Designing a minibinder against a ferric uptake regulator

How does a small protein hold on to a surface where oily side chains lie among charged ones? Covering the oily groups is favorable, but burying a charge without a partner is costly. That is the problem posed by this site on the ferric uptake regulator from Negativicutes. Every structure and outcome here comes from prediction, and none from experiment.

The target, possibly a single domain: MNESLKAEDIIRQYGLKLTQPRLKVLRLLLSRQEVLTADEIYEALVKEGTSLNFSTVYRTLETFTDEKITEKVQMPQSRKAGFLLFTMSHTHNLICLGCHKVIHIHGCPLHDFSEDLAKKTDFDIVGHDLTLYGYCTNCQKKKGRVHHDA

The starting binder: DDDDDDEDEEIVLLLAESLFRWIQQIIRDSGSDVLVRVQIRLRTPNRTIYIRMYASFSSPYPTFTIELETRDGYRRYFLLFRDSGELVKFIRLQ

The binder lays its first helix along the target's P109, F113 and L117, and its first strand beside the target's V126, L130 and L132. Each design is compared with the parent, the best design so far. Swapped residues always belong to the binder, and the partners they touch belong to the target.

What happens with L19K and V34A, when helix residue L19 rests on P109 and loop residue V34 only grazes Y135? The design ranks worse, and the starting binder remains the parent. No reliable pose emerges. A charge against proline's nonpolar ring is a plausible cause, but the swaps are not tested separately.

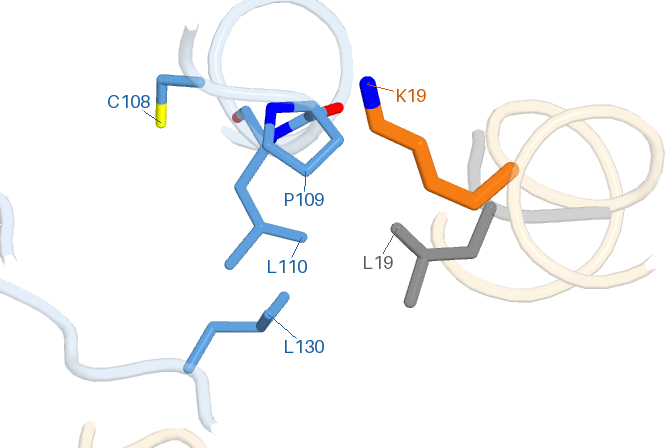
L19K overlaid on the parent's pose near target P109 and L110, with the old side chain gray, the new one orange and target residues blue. Throughout, dashed lines are the polar contacts of just the one model drawn; the description keeps to bonds found in a majority of the models.

How about E7D, D33N and Q39M, where E7 lies against F123, D33 brushes Q140 and Q39 skims D129, L130 and T131? The ranking is essentially unchanged, so none is kept. D7 still meets F123, N33 has no steady partner, and M39 reaches F86 while bonding backbone to backbone with D129.

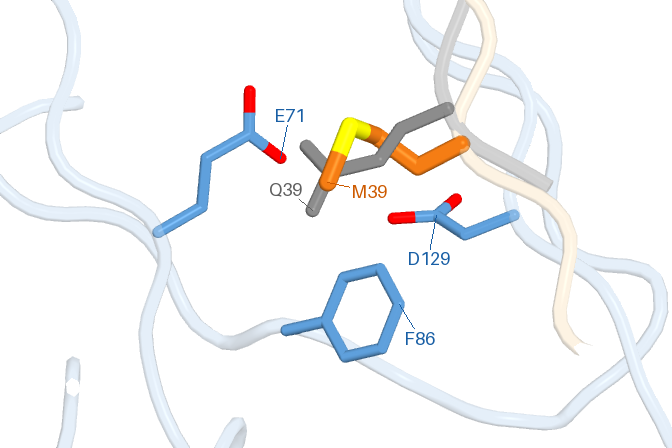
Q39M with target E71, F86 and D129.

In the helix, L14 covers F113, D116 and L117, while in the strand I40 touches L110. What do L14W and I40K do? They bring a predicted loss and are dropped. The binder has no dependable placement, perhaps because tryptophan crowds the helix or lysine brings charge into an oily contact.

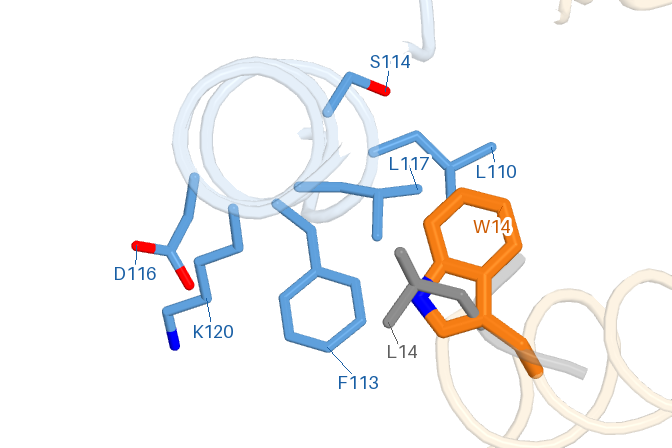
L14W near target F113, D116 and L117.

What follows from L42F, T44M and P45F, whose original residues meet F113, F123 and D124 respectively? The design ties with the parent, which stays. F42 adds I125, M44 holds F123, F45 hardly reaches D124, and the binder's E10 loses its salt bridge to K120. Extra bulk here offers no net benefit.

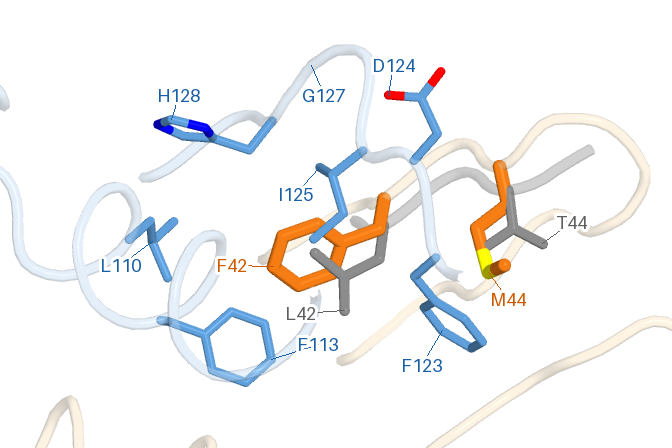
L42F and T44M near target F113, F123 and I125.

Suppose L42F comes with E10N and R47H, where L42 touches F113, E10 pairs with K120 and R47 grazes F123? Again the result is level, and nothing carries forward. F42 spreads over F113, L117, I125 and H128, and the binder's R43 gains a salt bridge to D129. N10 and H47 lack steady partners, so gains and losses may cancel.

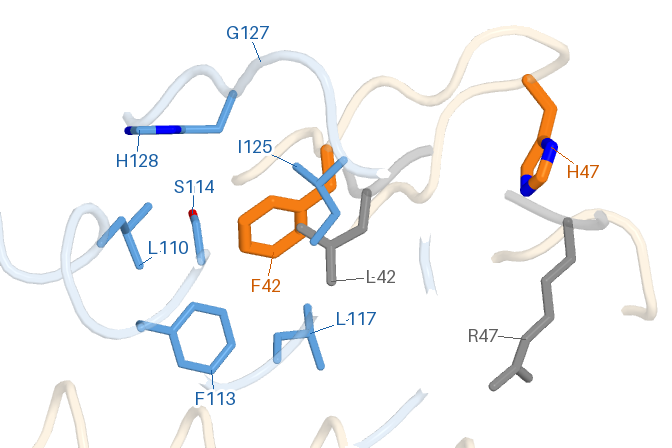
L42F and R47H, with target F113, L117, I125 and H128.

S30, in the helix, has a backbone hydrogen bond with T137, and V34 lightly touches Y135. How do S30A and V34Y fare? They rank alongside the parent and are set aside. Y34 nestles against L94, G134, Y135 and C136, but A30 loses its contact and the binder's I11 leaves F123.

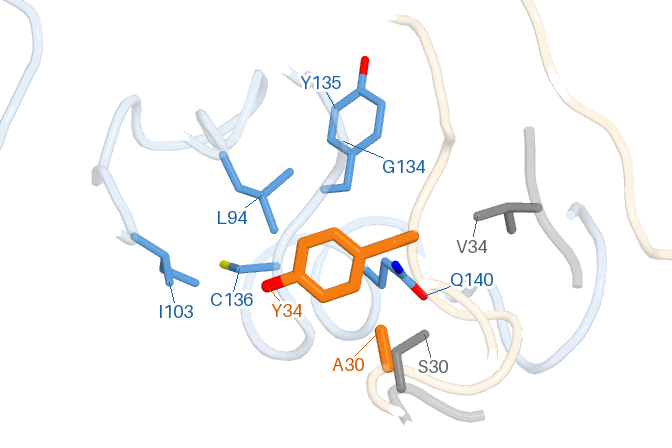
V34Y and S30A, with target L94, Y135 and C136.

And V34L alone, at that same light contact with Y135? It makes no appreciable difference and is not kept. L34 finds no lasting partner, suggesting that this loop position contributes little in this pose.

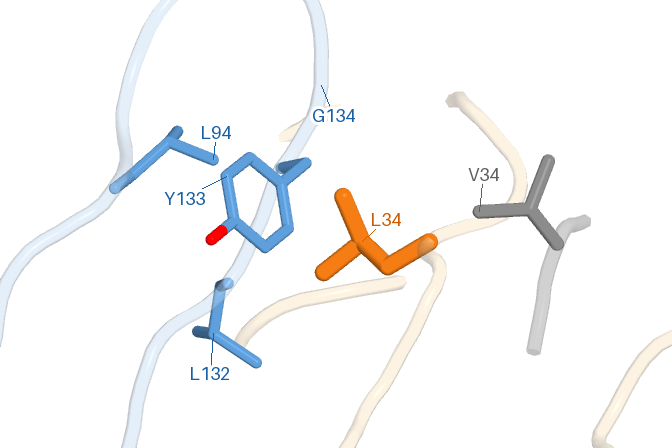
V34L near target L94, L132 and Y133.

Strand residue R41 forms a salt bridge with D129. What does R41L do? It outperforms the parent in silico and takes its place. The pose shifts, and L41 packs against V126 while making backbone hydrogen bonds with V126 and G127. The binder's E7, S32 and L35 gain contacts with T121, Y135 and Y133, though a few others lapse. Leucine probably suits valine's nonpolar surface and lets the strands pair more closely, which may outweigh a salt bridge that competes with water.

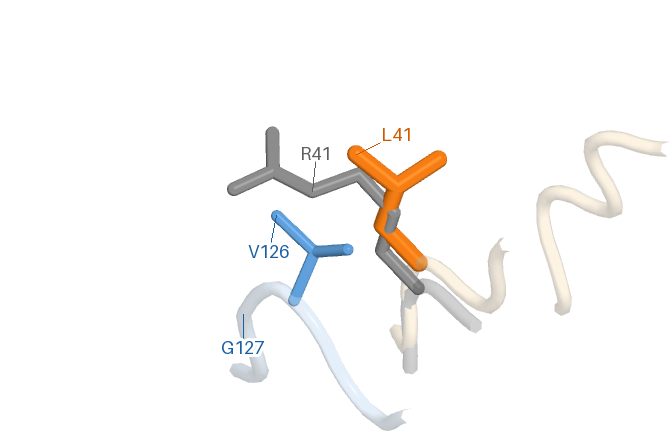
R41L beside target V126 and G127.

Now L35 both packs on Y133 and bonds to its backbone, while T44 meets D122 and F123. What of L35R and T44I? The design is inferior by the score, and both are discarded. I44 keeps the same partners, whereas R35 retains the backbone bond but loses the packing. That loss may explain the result, though isoleucine could share the blame.

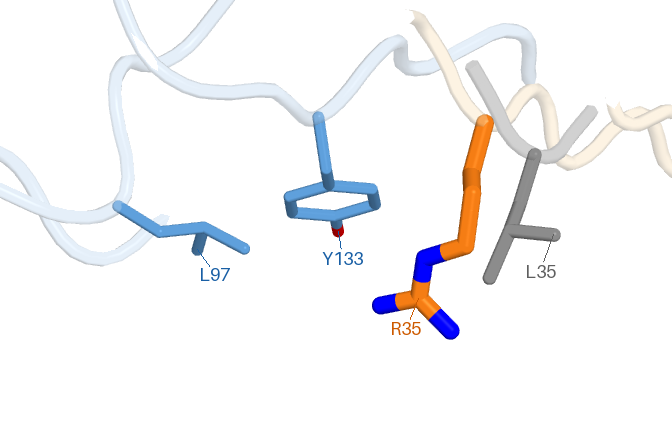
L35R near target L97 and Y133.

Within the strand, V38 touches L130, and I40 touches L110, F113 and I125. How do V38L and I40V compare? Together they rank higher and form the new parent. L38 adds H128, V40 sits against I125 and H128, and the binder's W22 and L42 regain I105 and F113. Redistributing nonpolar bulk seems to improve the fit, but neither swap can claim sole credit.

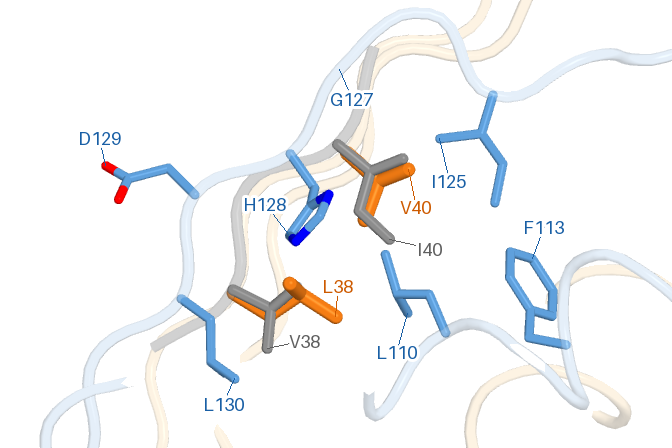
I40V and V38L near target I125, H128 and L130.

What about E10L and L41M, given E10's salt bridge to K120 and L41's hold on V126 and G127? The ranking holds steady, and so does the parent. L10 still touches K120 without the charge pair, and M41 reproduces leucine's contacts. Position 41 apparently accepts either nonpolar side chain.

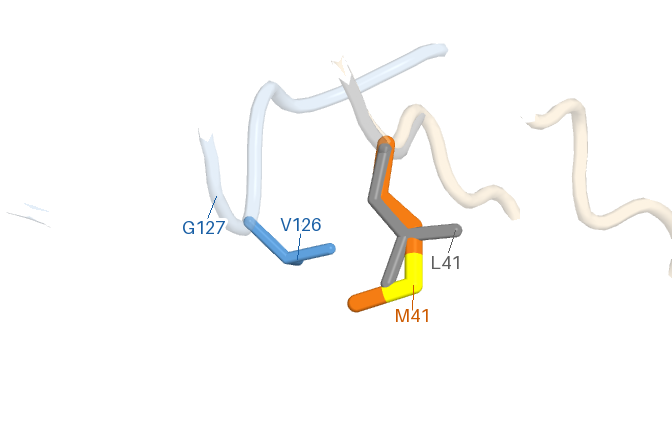
L41M beside target V126 and G127.

R37 bonds to the backbone of T131, while R43 bonds to that of D124 and lies against V126. Where do R37A and R43Y lead? To a large predicted loss, so neither survives. A37 now pairs with Y133, and Y43 with V126 and G127, as though the strand has slid along the target. The binder's I11 and S18 also leave F113. The altered alignment likely fits poorly, despite new contacts such as Y43's hydrogen bond to D129.

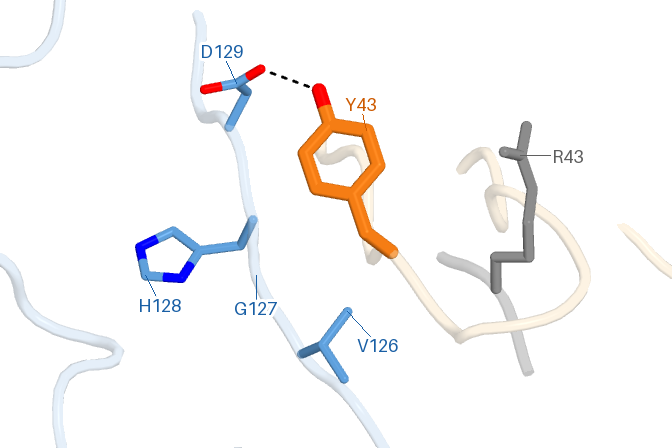
R43Y with target V126, G127, H128 and D129.

What comes of S18H, S30Q and T44S, when S18 touches F113, S30 has a backbone hydrogen bond with Q140, and T44 meets D122 and F123? The design is superior by the score and becomes the parent. H18 lies against D112 and F113 and hydrogen-bonds to D116, Q30 adds I105, and S44 keeps its partners. Histidine's polar ring plausibly suits an aromatic patch bordered by acids, although its contribution is not isolated.

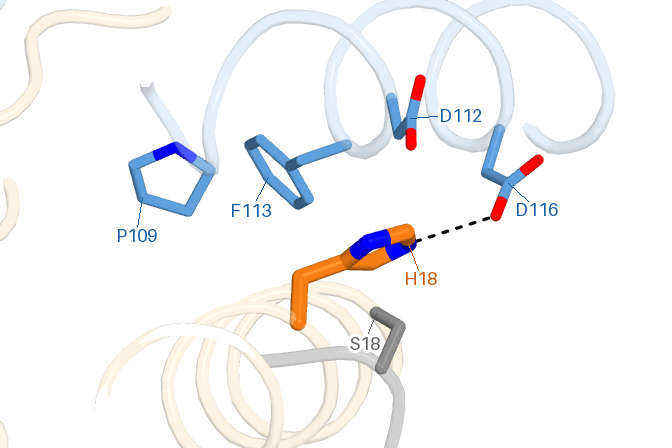
S18H near target D112, F113 and D116.

L42 sits among L117, F123 and I125, and R43 still engages D124 and V126. How do L42S and R43P turn out? They underperform in silico and are left behind. S42 trades its oily contacts for a hydrogen bond to the backbone of D124. P43 touches D124 and V126 but loses the backbone bond, as might be expected of a residue with no amide hydrogen. Either loss could matter.

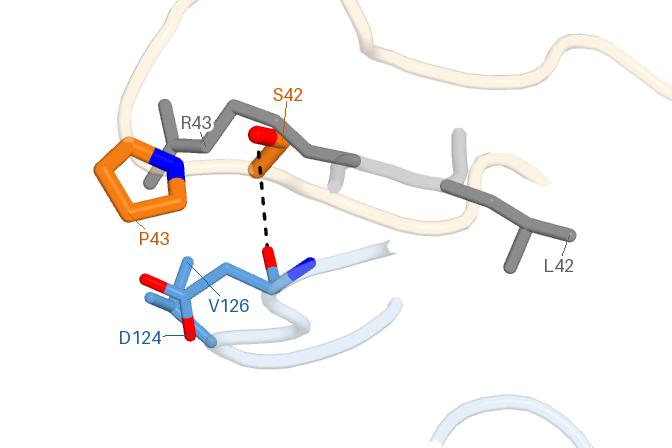
R43P and L42S near target D124 and V126.

What does R28A do at a helix position with no steady target contact? The ranking stays about where it was, and the swap is not adopted. Alanine has no partner either, consistent with a position outside the interface.

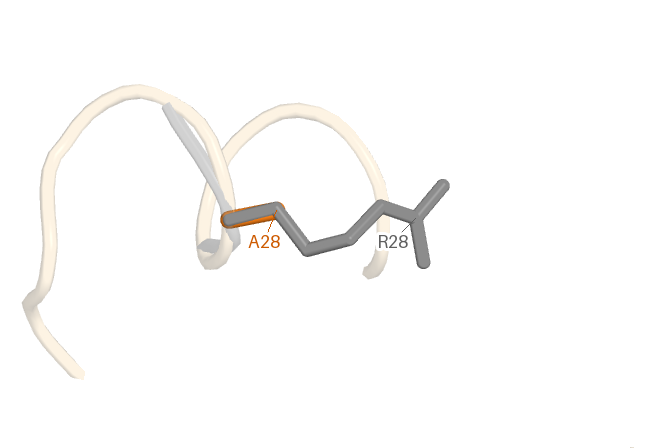
R28A, with no target residue close enough to draw.

How about L14R and S32T, where L14 covers F113 and D116, and S32 hydrogen-bonds to the backbone of Y135? The design draws level with the parent without replacing it. T32 preserves the bond, and R14 keeps F113 but approaches the like charge of K120. The contacts do not explain why that goes unpenalized.

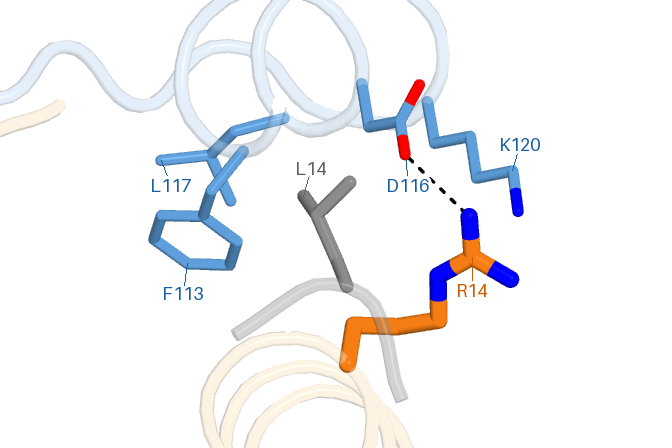
L14R near target F113, D116 and K120.

R37 pairs with the backbone of T131, and loop residue R71 has no regular partner. What is the effect of R37M and R71L? There is no clear change, and the parent stands. M37 keeps the backbone bond and adds Q74, while L71 stays uninvolved. Arginine itself therefore seems unnecessary at position 37.

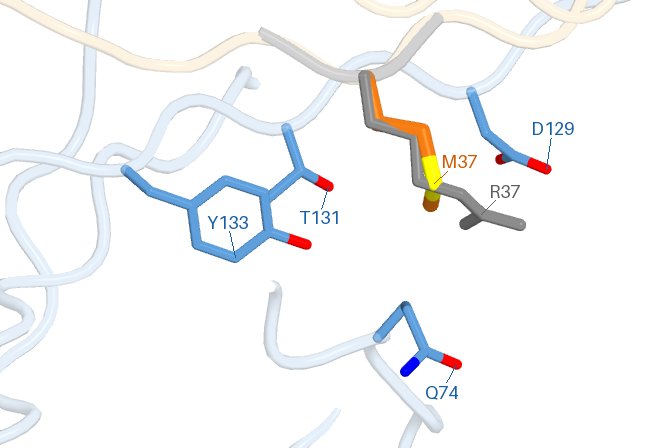
R37M near target Q74 and T131.

The best design overall carries S18H, S30Q, V38L, I40V, R41L and T44S. It ranks far higher than the start, with a confidently predicted interface.

Its sequence: DDDDDDEDEEIVLLLAEHLFRWIQQIIRDQGSDVLVRLQVLLRSPNRTIYIRMYASFSSPYPTFTIELETRDGYRRYFLLFRDSGELVKFIRLQ

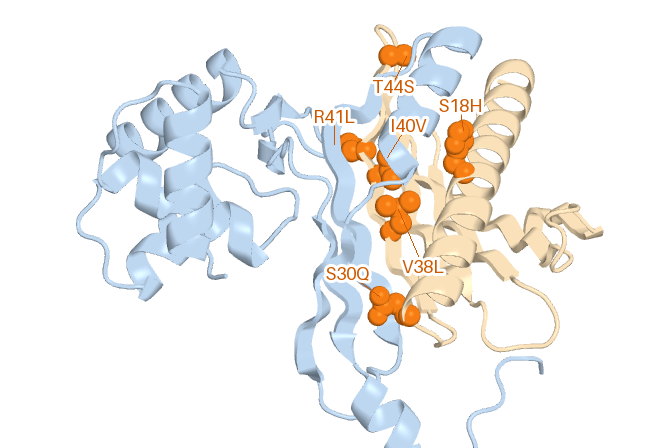
The final complex, with the target pale blue, the binder pale orange and the changed side chains as orange spheres.

So what does this target want? The predictions favor a strand whose backbone pairs, through binder positions 35, 37, 39, 41 and 43, with the target's stretch from Y133 to D124. Along it they favor nonpolar side chains: leucine or methionine at 41 against V126, leucine at 38 together with valine at 40, and a sizeable oily residue at 42 facing L117, F123 and I125.

In the binder's helix, I11, L15, L19, W22 and I26 supply nonpolar cover for the target's L117, F113, P109, I105 and L132. The favored combination also includes histidine at 18 near the target's D116, glutamine at 30 and serine at 44. The salt bridge from binder position 10 appears dispensable, and added contacts alone often bring no predicted gain.

The predictions caution against charge at binder positions 19, 35 and 40, serine at 42, proline at 43, and swaps that shift the final strand alignment. Each of those warnings comes from paired swaps, so the individual culprits remain uncertain.